The target is the DUF3775 domain-containing protein from Candidatus Melainabacteria bacterium. The binder is a nanobody, a single small antibody domain that grips with three loops, CDR1 to CDR3. Both chains are numbered sequentially from their first residue. Everything here, structures and outcomes alike, is computed: no effect has been checked at the bench.

Target sequence: MSVLKLTKTLDAEIVLEIIKLSDQSRNTERLMFQKLMTNQTQADAESPKRSLIDVLNSMSDEQVIELTALMWLGRGDYANETVKDAYLDALEVARKAFKREEVGYLVDKPLKAYLLKAMEFEADGAL
Starting design: QVQLVESGGGLVQAGGSLRLSCAASGRTLSTYNLGWFRQAPGKEREFVAAINALASRTYYADSVKGRFTISRDNAKNTVYLQMNSLKPEDTAVYYCAANNDPGAIRDPNEYAYWGQGTQVTVSS

Folding the sequences together gives this model.
Amino acid sequence: MSVLKLTKTLDAEIVLEIIKLSDQSRNTERLMFQKLMTNQTQADAESPKRSLIDVLNSMSDEQVIELTALMWLGRGDYANETVKDAYLDALEVARKAFKREEVGYLVDKPLKAYLLKAMEFEADGAL
Amino acid sequence: QVQLVESGGGLVQAGGSLRLSCAASGRTLSTYNLGWFRQAPGKEREFVAAINALASRTYYADSVKGRFTISRDNAKNTVYLQMNSLKPEDTAVYYCAANNDPGAIRDPNEYAYWGQGTQVTVSS
């Protein structure tokens, strides 16, 4: 049972699911590109990228805003005296930038790397 | 597309000042996050300063806080880096960069447009 203390609406279960789907989506796209380059057909009935889009679309606006801020924190864009203050700086920008269409922005990011790093920062209490 | 051209580099004694300019053409910079990065020989490119367009905030590397000031002039489509109290460790090629990713501040990999760089050399 994991708890994110930085976020108010986004919990660790959702973040871990997003990490998994993003990782699967990027792996599937690489495999599909290889098949197209070899002129092979595929018959996948379900796409991890579609599943990721569906999860992001089901989330509230505040959950998406918090996810975006968490991702930017993990990407290394924000620093401050504390992890919490760095997250709050990122959160302010995420709120000002927010449009529902930004689900497309998030889908193409390497969310596994960034979100795992953000969770590490929270657990360690240090950037 | 966006073209960035830096100017204002040169040789200066320790304790001196320089002002770098970065002029943009092709598109206006008013909605872009703007940054300055530097690279010394044998080192990785490192963050110096940035302006976040959306939040109207400036950000600085710890090593330059209190000495450097980033600013922008949207009418001239230009970003500046005022460098005061220069030290020999500030010696580097300085690059101007721009991006439209709203959260990109310190990560050079998130900047889409780069200038060719201008040399700053601080003698002891």

In the modelled complex, CDR2 lies along a target helix. Binder N52 packs against target V93, L54 against K96 and A97, and Y59 against Y78, while R57 forms salt bridges with D89 and E92. CDR3 covers the rest. Its D101 pairs with target R75 and K109 and hydrogen-bonds to Y105; P102 rests on W72 and A97; I105, R106 and D107 follow the loop around D77; and E110 pairs with R75 and K109. This design is the first "current lead", and each mutant below is built on whichever lead holds at that point.

Problem: Is predicted binding gained or reduced with a swap of D to L at position 107 of the binder, in CDR3?

Solution: Gained, by a plain margin in the predictions, so L107 is carried forward. D107 offers a backbone hydrogen bond to target D77. L107 gives that up, and R106 loses its own backbone bond to D77, but the leucine side chain now packs across R75, G76 and D77. Probably the added nonpolar contact outweighs the lost hydrogen bonds.

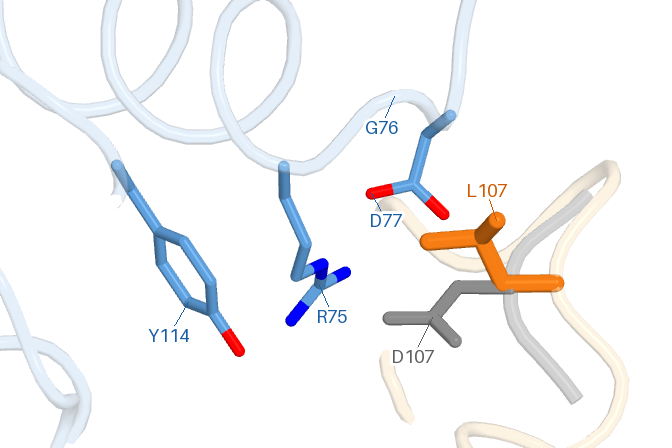
D to L at position 107, with the old side chain gray, the new one orange, and target residues R75, G76, D77 and Y114 blue. Here and below, any dashes link polar atoms that lie close in one sampled model; the discussion ignores those that don't recur across predictions.

Problem: Does P to V at position 102, in CDR3, hurt or help the binder's predicted binding to the target?

Solution: It hurts, plainly, by prediction, and P102 stays. The proline packs on target W72 and A97; the valine keeps W72 but loses A97, and N52 in CDR2 lets go of V93. Valine is also nonpolar, so the likely trouble is poorer fit rather than polarity.

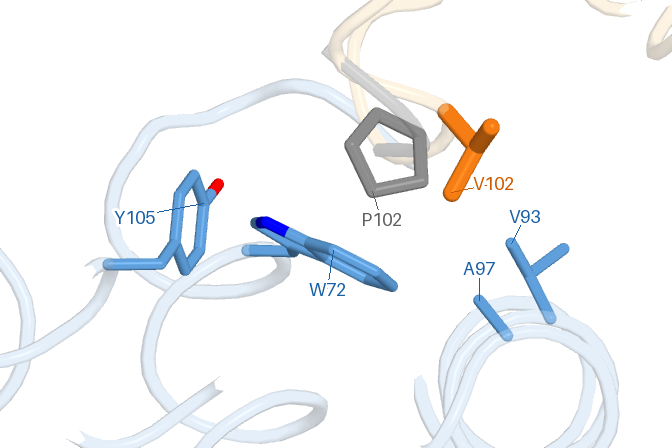
P to V at position 102, beside target residues W72, V93, A97 and Y105.

Problem: Take A to Q at position 104, in CDR3. Is this mutant predicted to be better than the current lead, worse, or the same?

Solution: Worse, plainly, in the predictions, so A104 stays. Alanine only grazes target R75 and D77, and glutamine does no more. The visible change is at a neighbor: binder E110 loses both its packing and its salt bridge with R75. Perhaps the larger polar side chain disturbs that pairing.

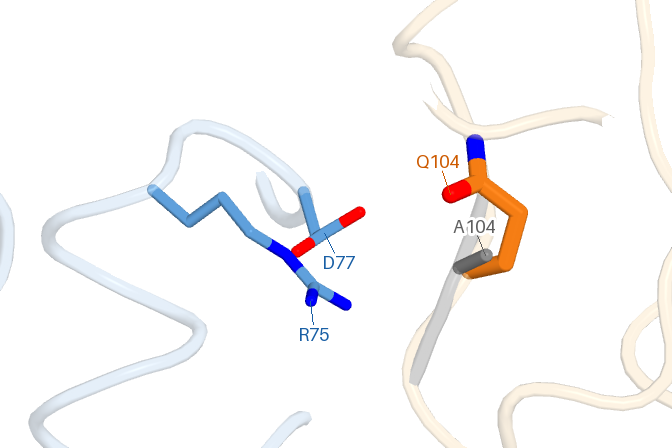
A to Q at position 104, near target residues R75 and D77.

Problem: If we swap D to S at position 101, in CDR3, do we lose predicted affinity?

Solution: Yes, it is expected to fall by a large margin, and D101 stays. In the lead, D101 forms salt bridges with target R75 and K109 and both hydrogen-bonds to and packs on Y105. For S101 the model finds no placement it can trust, so its contacts can't be read. A reasonable inference is that uncharged serine cannot replace the salt bridges.

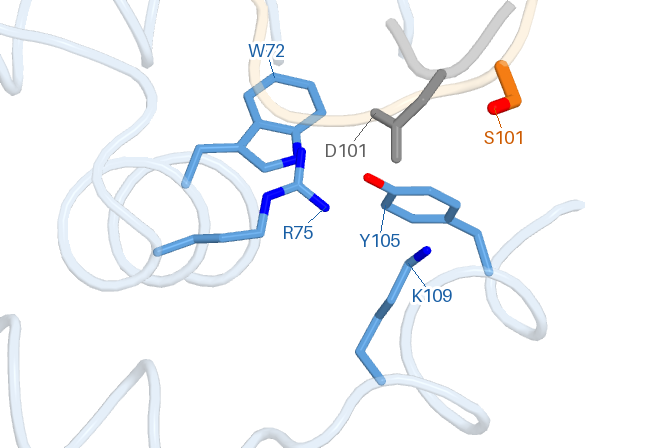
D to S at position 101, laid onto the earlier design's pose, with target residues W72, R75, Y105 and K109.

Problem: Now two swaps together: A to V at position 55, in CDR2, and E to L at position 110, in CDR3. Is the binder predicted to become less sticky toward the target?

Solution: No, it is predicted to become plainly stickier, and both swaps join the lead. A55 hardly meets the target, whereas V55 packs on E92, V93 and K96. L110 gives up the salt bridge E110 makes with R75 but still packs on that residue. Elsewhere, P102 gains contact with Y105 and G103 gains a backbone hydrogen bond to Y78, while D101 loses its salt bridge with K109. More nonpolar contact may explain the gain, but the pair can't be split into shares.

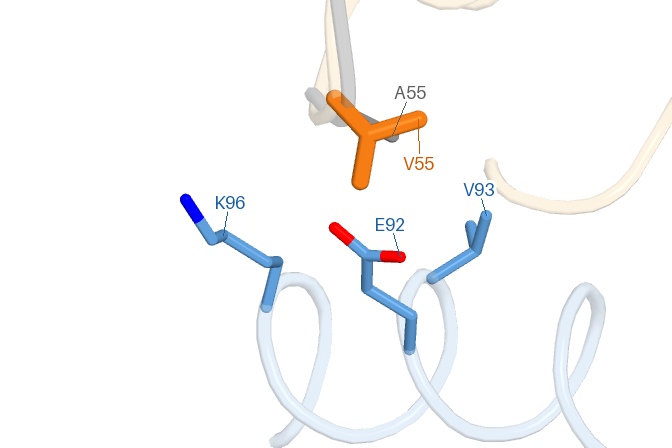
A to V at position 55, beside target residues E92, V93 and K96.

Problem: Three swaps: R to I at position 57 in CDR2, plus P to L at 102 and L to Y at 110 in CDR3. Is predicted binding gained or reduced?

Solution: Reduced, by a large margin in the predictions; none is kept. R57 holds target D89 and E92 through salt bridges, and I57 merely packs on E92. L102 touches its surroundings only lightly, where P102 packs on W72, A97 and Y105. Y110 still packs on R75 and adds a hydrogen bond to Y114, but L107 loses R75 and I105 loses its backbone bond to D77. The uncharged isoleucine probably costs something, though the three effects can't be separated.

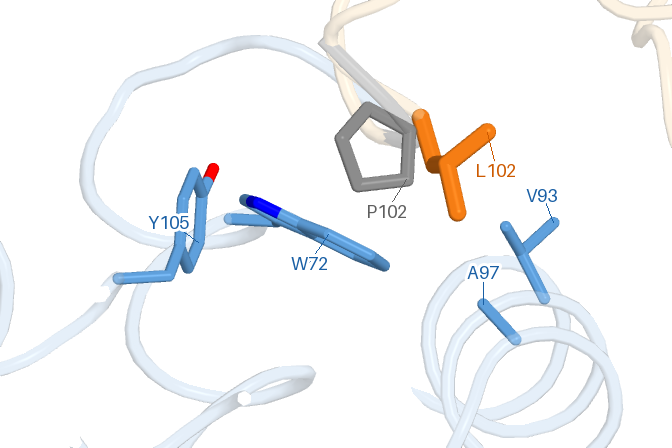
P to L at position 102, with target residues W72, V93, A97 and Y105.

Problem: Say whether this CDR3 trio helps or hurts predicted binding: G to L at position 103, A to L at 104, and R to E at 106.

Solution: It hurts, plainly, according to the predictions, and the lead stands. L103 packs on W72, A90 and V93 and makes a backbone hydrogen bond to R75, but G103's backbone bond to Y78 is gone. L104 still only skims R75 and D77. R106 packs on D77 and A79; E106 swaps that for a backbone bond to D77. In CDR2, N52 loses V93 and Y59 loses Y78. Placing a negative glutamate near negative D77 may contribute, but no single swap can be blamed.

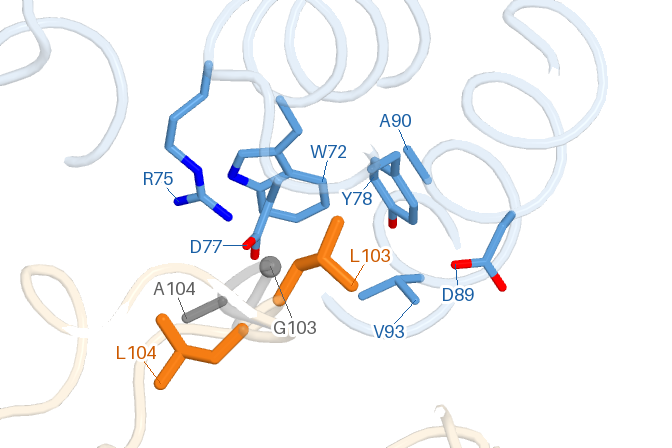
G to L at position 103 and A to L at position 104, among target residues W72, R75, D77, Y78, D89, A90 and V93.

Problem: With N to Q at position 52 in CDR2, and L to N at 107 and L to R at 110 in CDR3, is the mutant predicted to be better than the current lead, worse, or the same?

Solution: Much worse, by prediction, so all three are dropped. Q52 still packs on V93. N107 replaces leucine's packing on R75, G76 and D77 with a hydrogen bond to the backbone of R75. R110 packs on R75 too, but sets one positive charge close to another, a likely source of repulsion. P102 also loses Y105. The mix hides each swap's share.

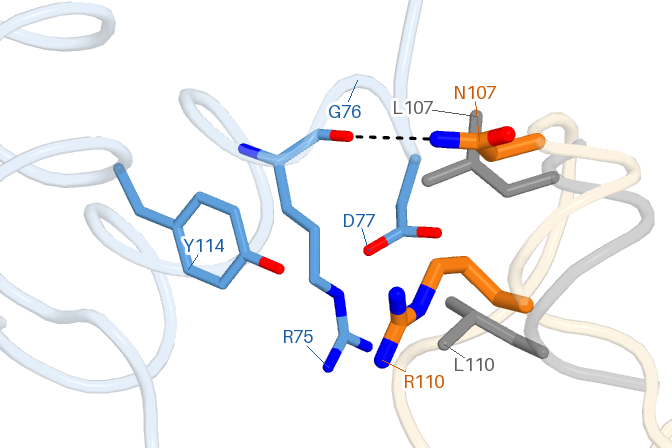
L to N at position 107 and L to R at position 110, with target residues R75, G76, D77 and Y114.

Problem: If we combine T to S at position 28 in CDR1 with A to Y at 53 and V to T at 55 in CDR2, do we lose predicted affinity?

Solution: No, it is predicted to hold about level, and the lead is unchanged. Positions 28 and 53 have no steady target contact before or after. T55 keeps E92 and V93 but loses K96, while P102 loses Y105 and G103 its backbone bond to Y78. Those losses might suggest a drop; the contacts don't explain why none is predicted.

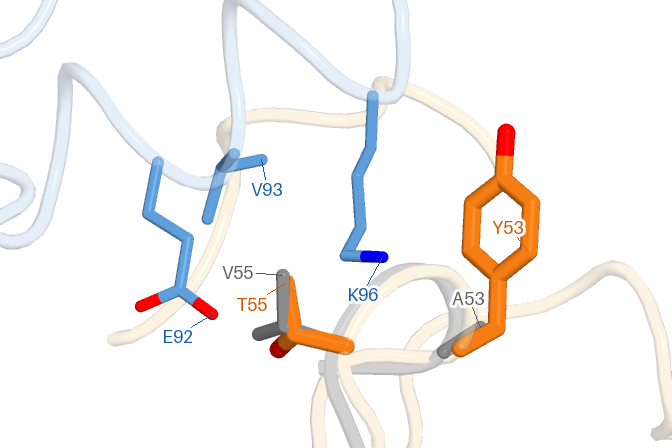
V to T at position 55 and A to Y at position 53, near target residues E92, V93 and K96.

Problem: Does the binder become less sticky, by prediction, with Y to L at position 59 in CDR2 and G to L at 103 in CDR3?

Solution: Yes, far less sticky in the predictions, and both are dropped. Y59 packs on target Y78; L59 shifts to A79. L103 again packs on W72, A90 and V93 and loses the backbone bond to Y78. N52 lets go of V93, and R106 of D77. Losing an aromatic partner for Y78 may matter, but the two swaps come as a pair.

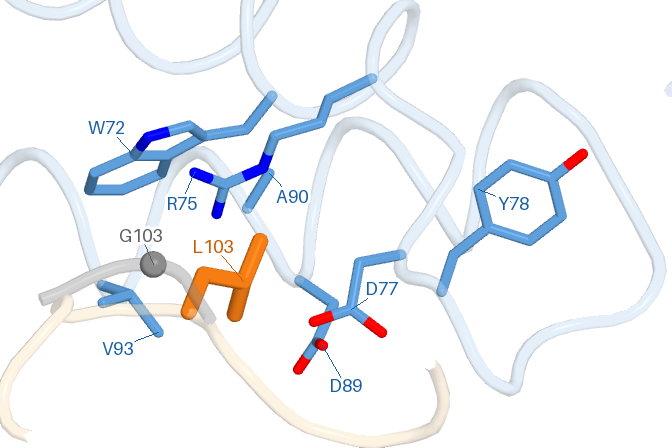
G to L at position 103, with target residues W72, R75, D77, Y78, D89, A90 and V93.

Problem: Is predicted binding gained or reduced with A to S at position 53 in CDR2 and A to Q at 112 in CDR3?

Solution: Neither; the prediction is about the same, and the lead stays put. Neither position has a steady target contact with the old residue or the new one, which fits the small effect.

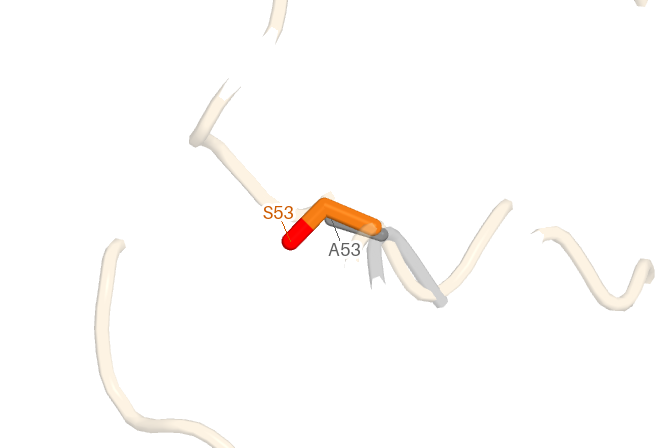
A to S at position 53, with no target residue close enough to be drawn.

Problem: Does the CDR2 pair A to Y at position 53 and T to A at 58 hurt or help predicted binding?

Solution: Neither, as far as the predictions show, and the lead is kept. Both sites lack steady target contact before and after, so even a bulky tyrosine at 53 seems to change little.

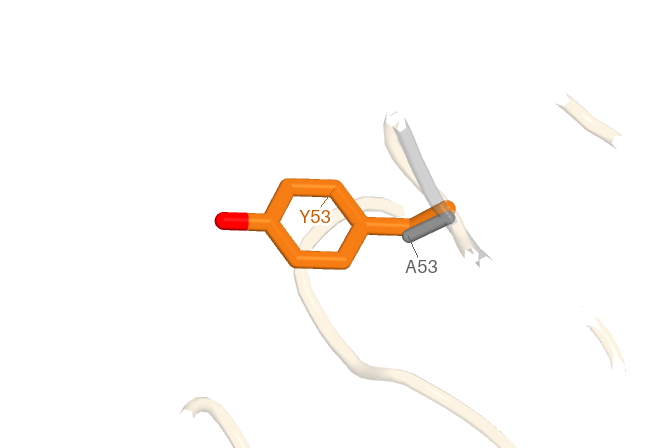
A to Y at position 53, with no target residue close enough to be drawn.

Problem: Take V to P at position 55 in CDR2 with D to T at 101 in CDR3. Is this mutant predicted to be better than the current lead, worse, or the same?

Solution: Far worse, by prediction, and neither swap stays. V55 packs on E92, V93 and K96, while D101 pairs with R75 and hydrogen-bonds to Y105. The model gives the mutant no dependable pose, so its new contacts are unknown. Threonine, like serine, has no charge to offer R75, a probable part of the loss; the proline's part is unclear.

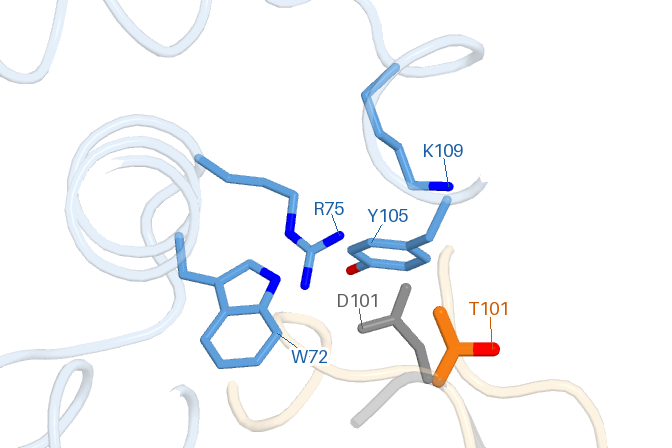
D to T at position 101, laid onto the earlier design's pose, with target residues W72, R75, Y105 and K109.

Problem: If we make only V to T at position 55, in CDR2, do we lose predicted affinity?

Solution: No, it is predicted to be about the same, and V55 remains in the lead. T55 packs on E92, V93 and K96 just as valine does. The two side chains are similar in size, which probably explains the tie.

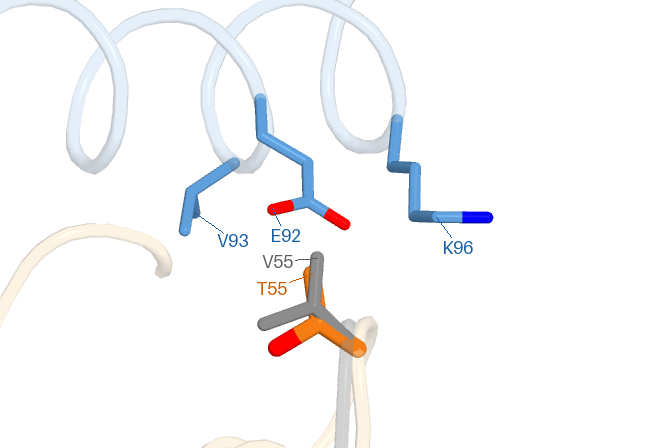
V to T at position 55, beside target residues E92, V93 and K96.

Problem: Three swaps: T to G at position 28 in CDR1, A to R at 53 in CDR2, and N to T at 99 in CDR3. Is the binder predicted to become less sticky?

Solution: No, it is predicted to be plainly stickier, and all three join the lead. Yet none of these positions has a steady target contact, before or after. The contacts don't explain the gain, nor show which swap brings it.

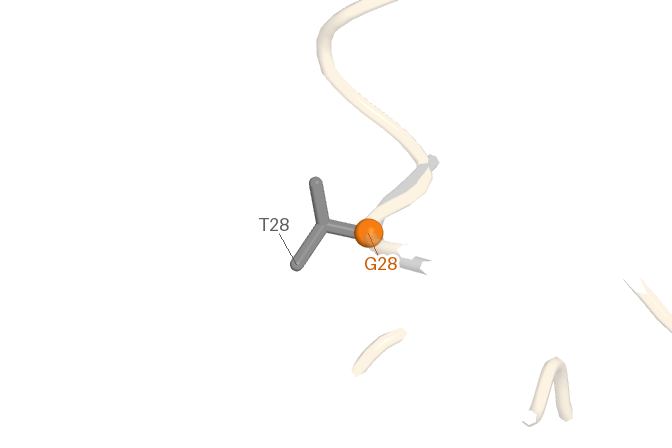
T to G at position 28, with no target residue close enough to be drawn.

Problem: Is predicted binding gained or reduced with G to S at position 103, in CDR3?

Solution: Reduced, by a large margin in the predictions, so G103 stays. S103 keeps the backbone bond to Y78, packs on W72 and hydrogen-bonds to R75. But D101 loses its salt bridge with R75, Y59 loses Y78, and N52 loses V93. The new local contacts probably don't repay the loss of that charge pair.

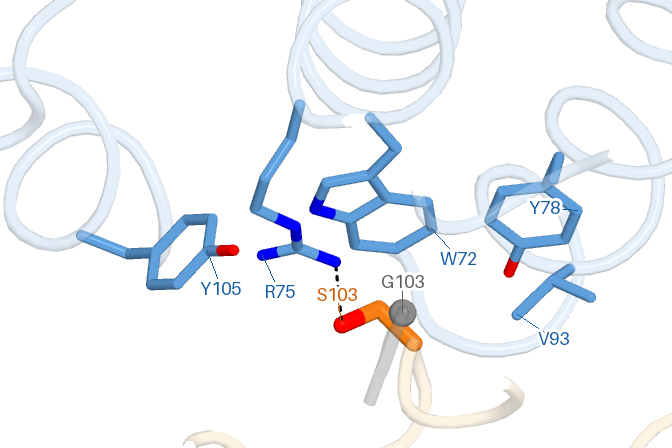
G to S at position 103, with target residues W72, R75, Y78, V93 and Y105.

The best design overall is therefore the lead carrying L107, V55, L110, G28, R53 and T99, predicted to bind far better than the start.

Final design: QVQLVESGGGLVQAGGSLRLSCAASGRGLSTYNLGWFRQAPGKEREFVAAINRLVSRTYYADSVKGRFTISRDNAKNTVYLQMNSLKPEDTAVYYCAATNDPGAIRLPNLYAYWGQGTQVTVSS

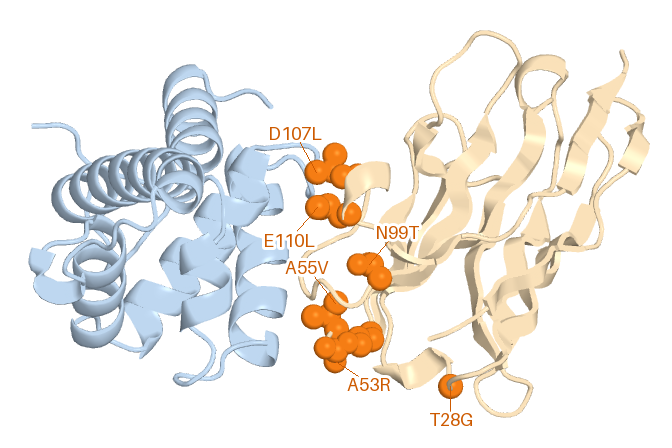
The whole final complex, target pale blue and binder pale orange, with side chains that differ from the start as orange spheres.

What does this target want from a binder? The predictions favor an acid at 101, facing target R75 and Y105: serine alone fails badly there, and threonine fails in a pair. They favor glycine at 103, since serine alone is far worse and leucine appears only in losing combinations. Proline suits 102, over W72, A97 and Y105; valine alone is worse. Alanine suits 104, where glutamine alone is worse.

Leucine at 107 is well supported, packing over R75, G76 and D77. At 110, near R75, leucine looks favorable but was only tested alongside other swaps; a positive charge there is best avoided. At 55, a compact side chain such as valine or threonine serves equally well against E92 and V93. Keeping R57 opposite D89 and E92, Y59 against Y78, and R106 by D77 is sensible, though their replacements were only tried in combinations. Positions 28, 53 and 99 sit away from the steady contacts, and their joint gain remains unexplained.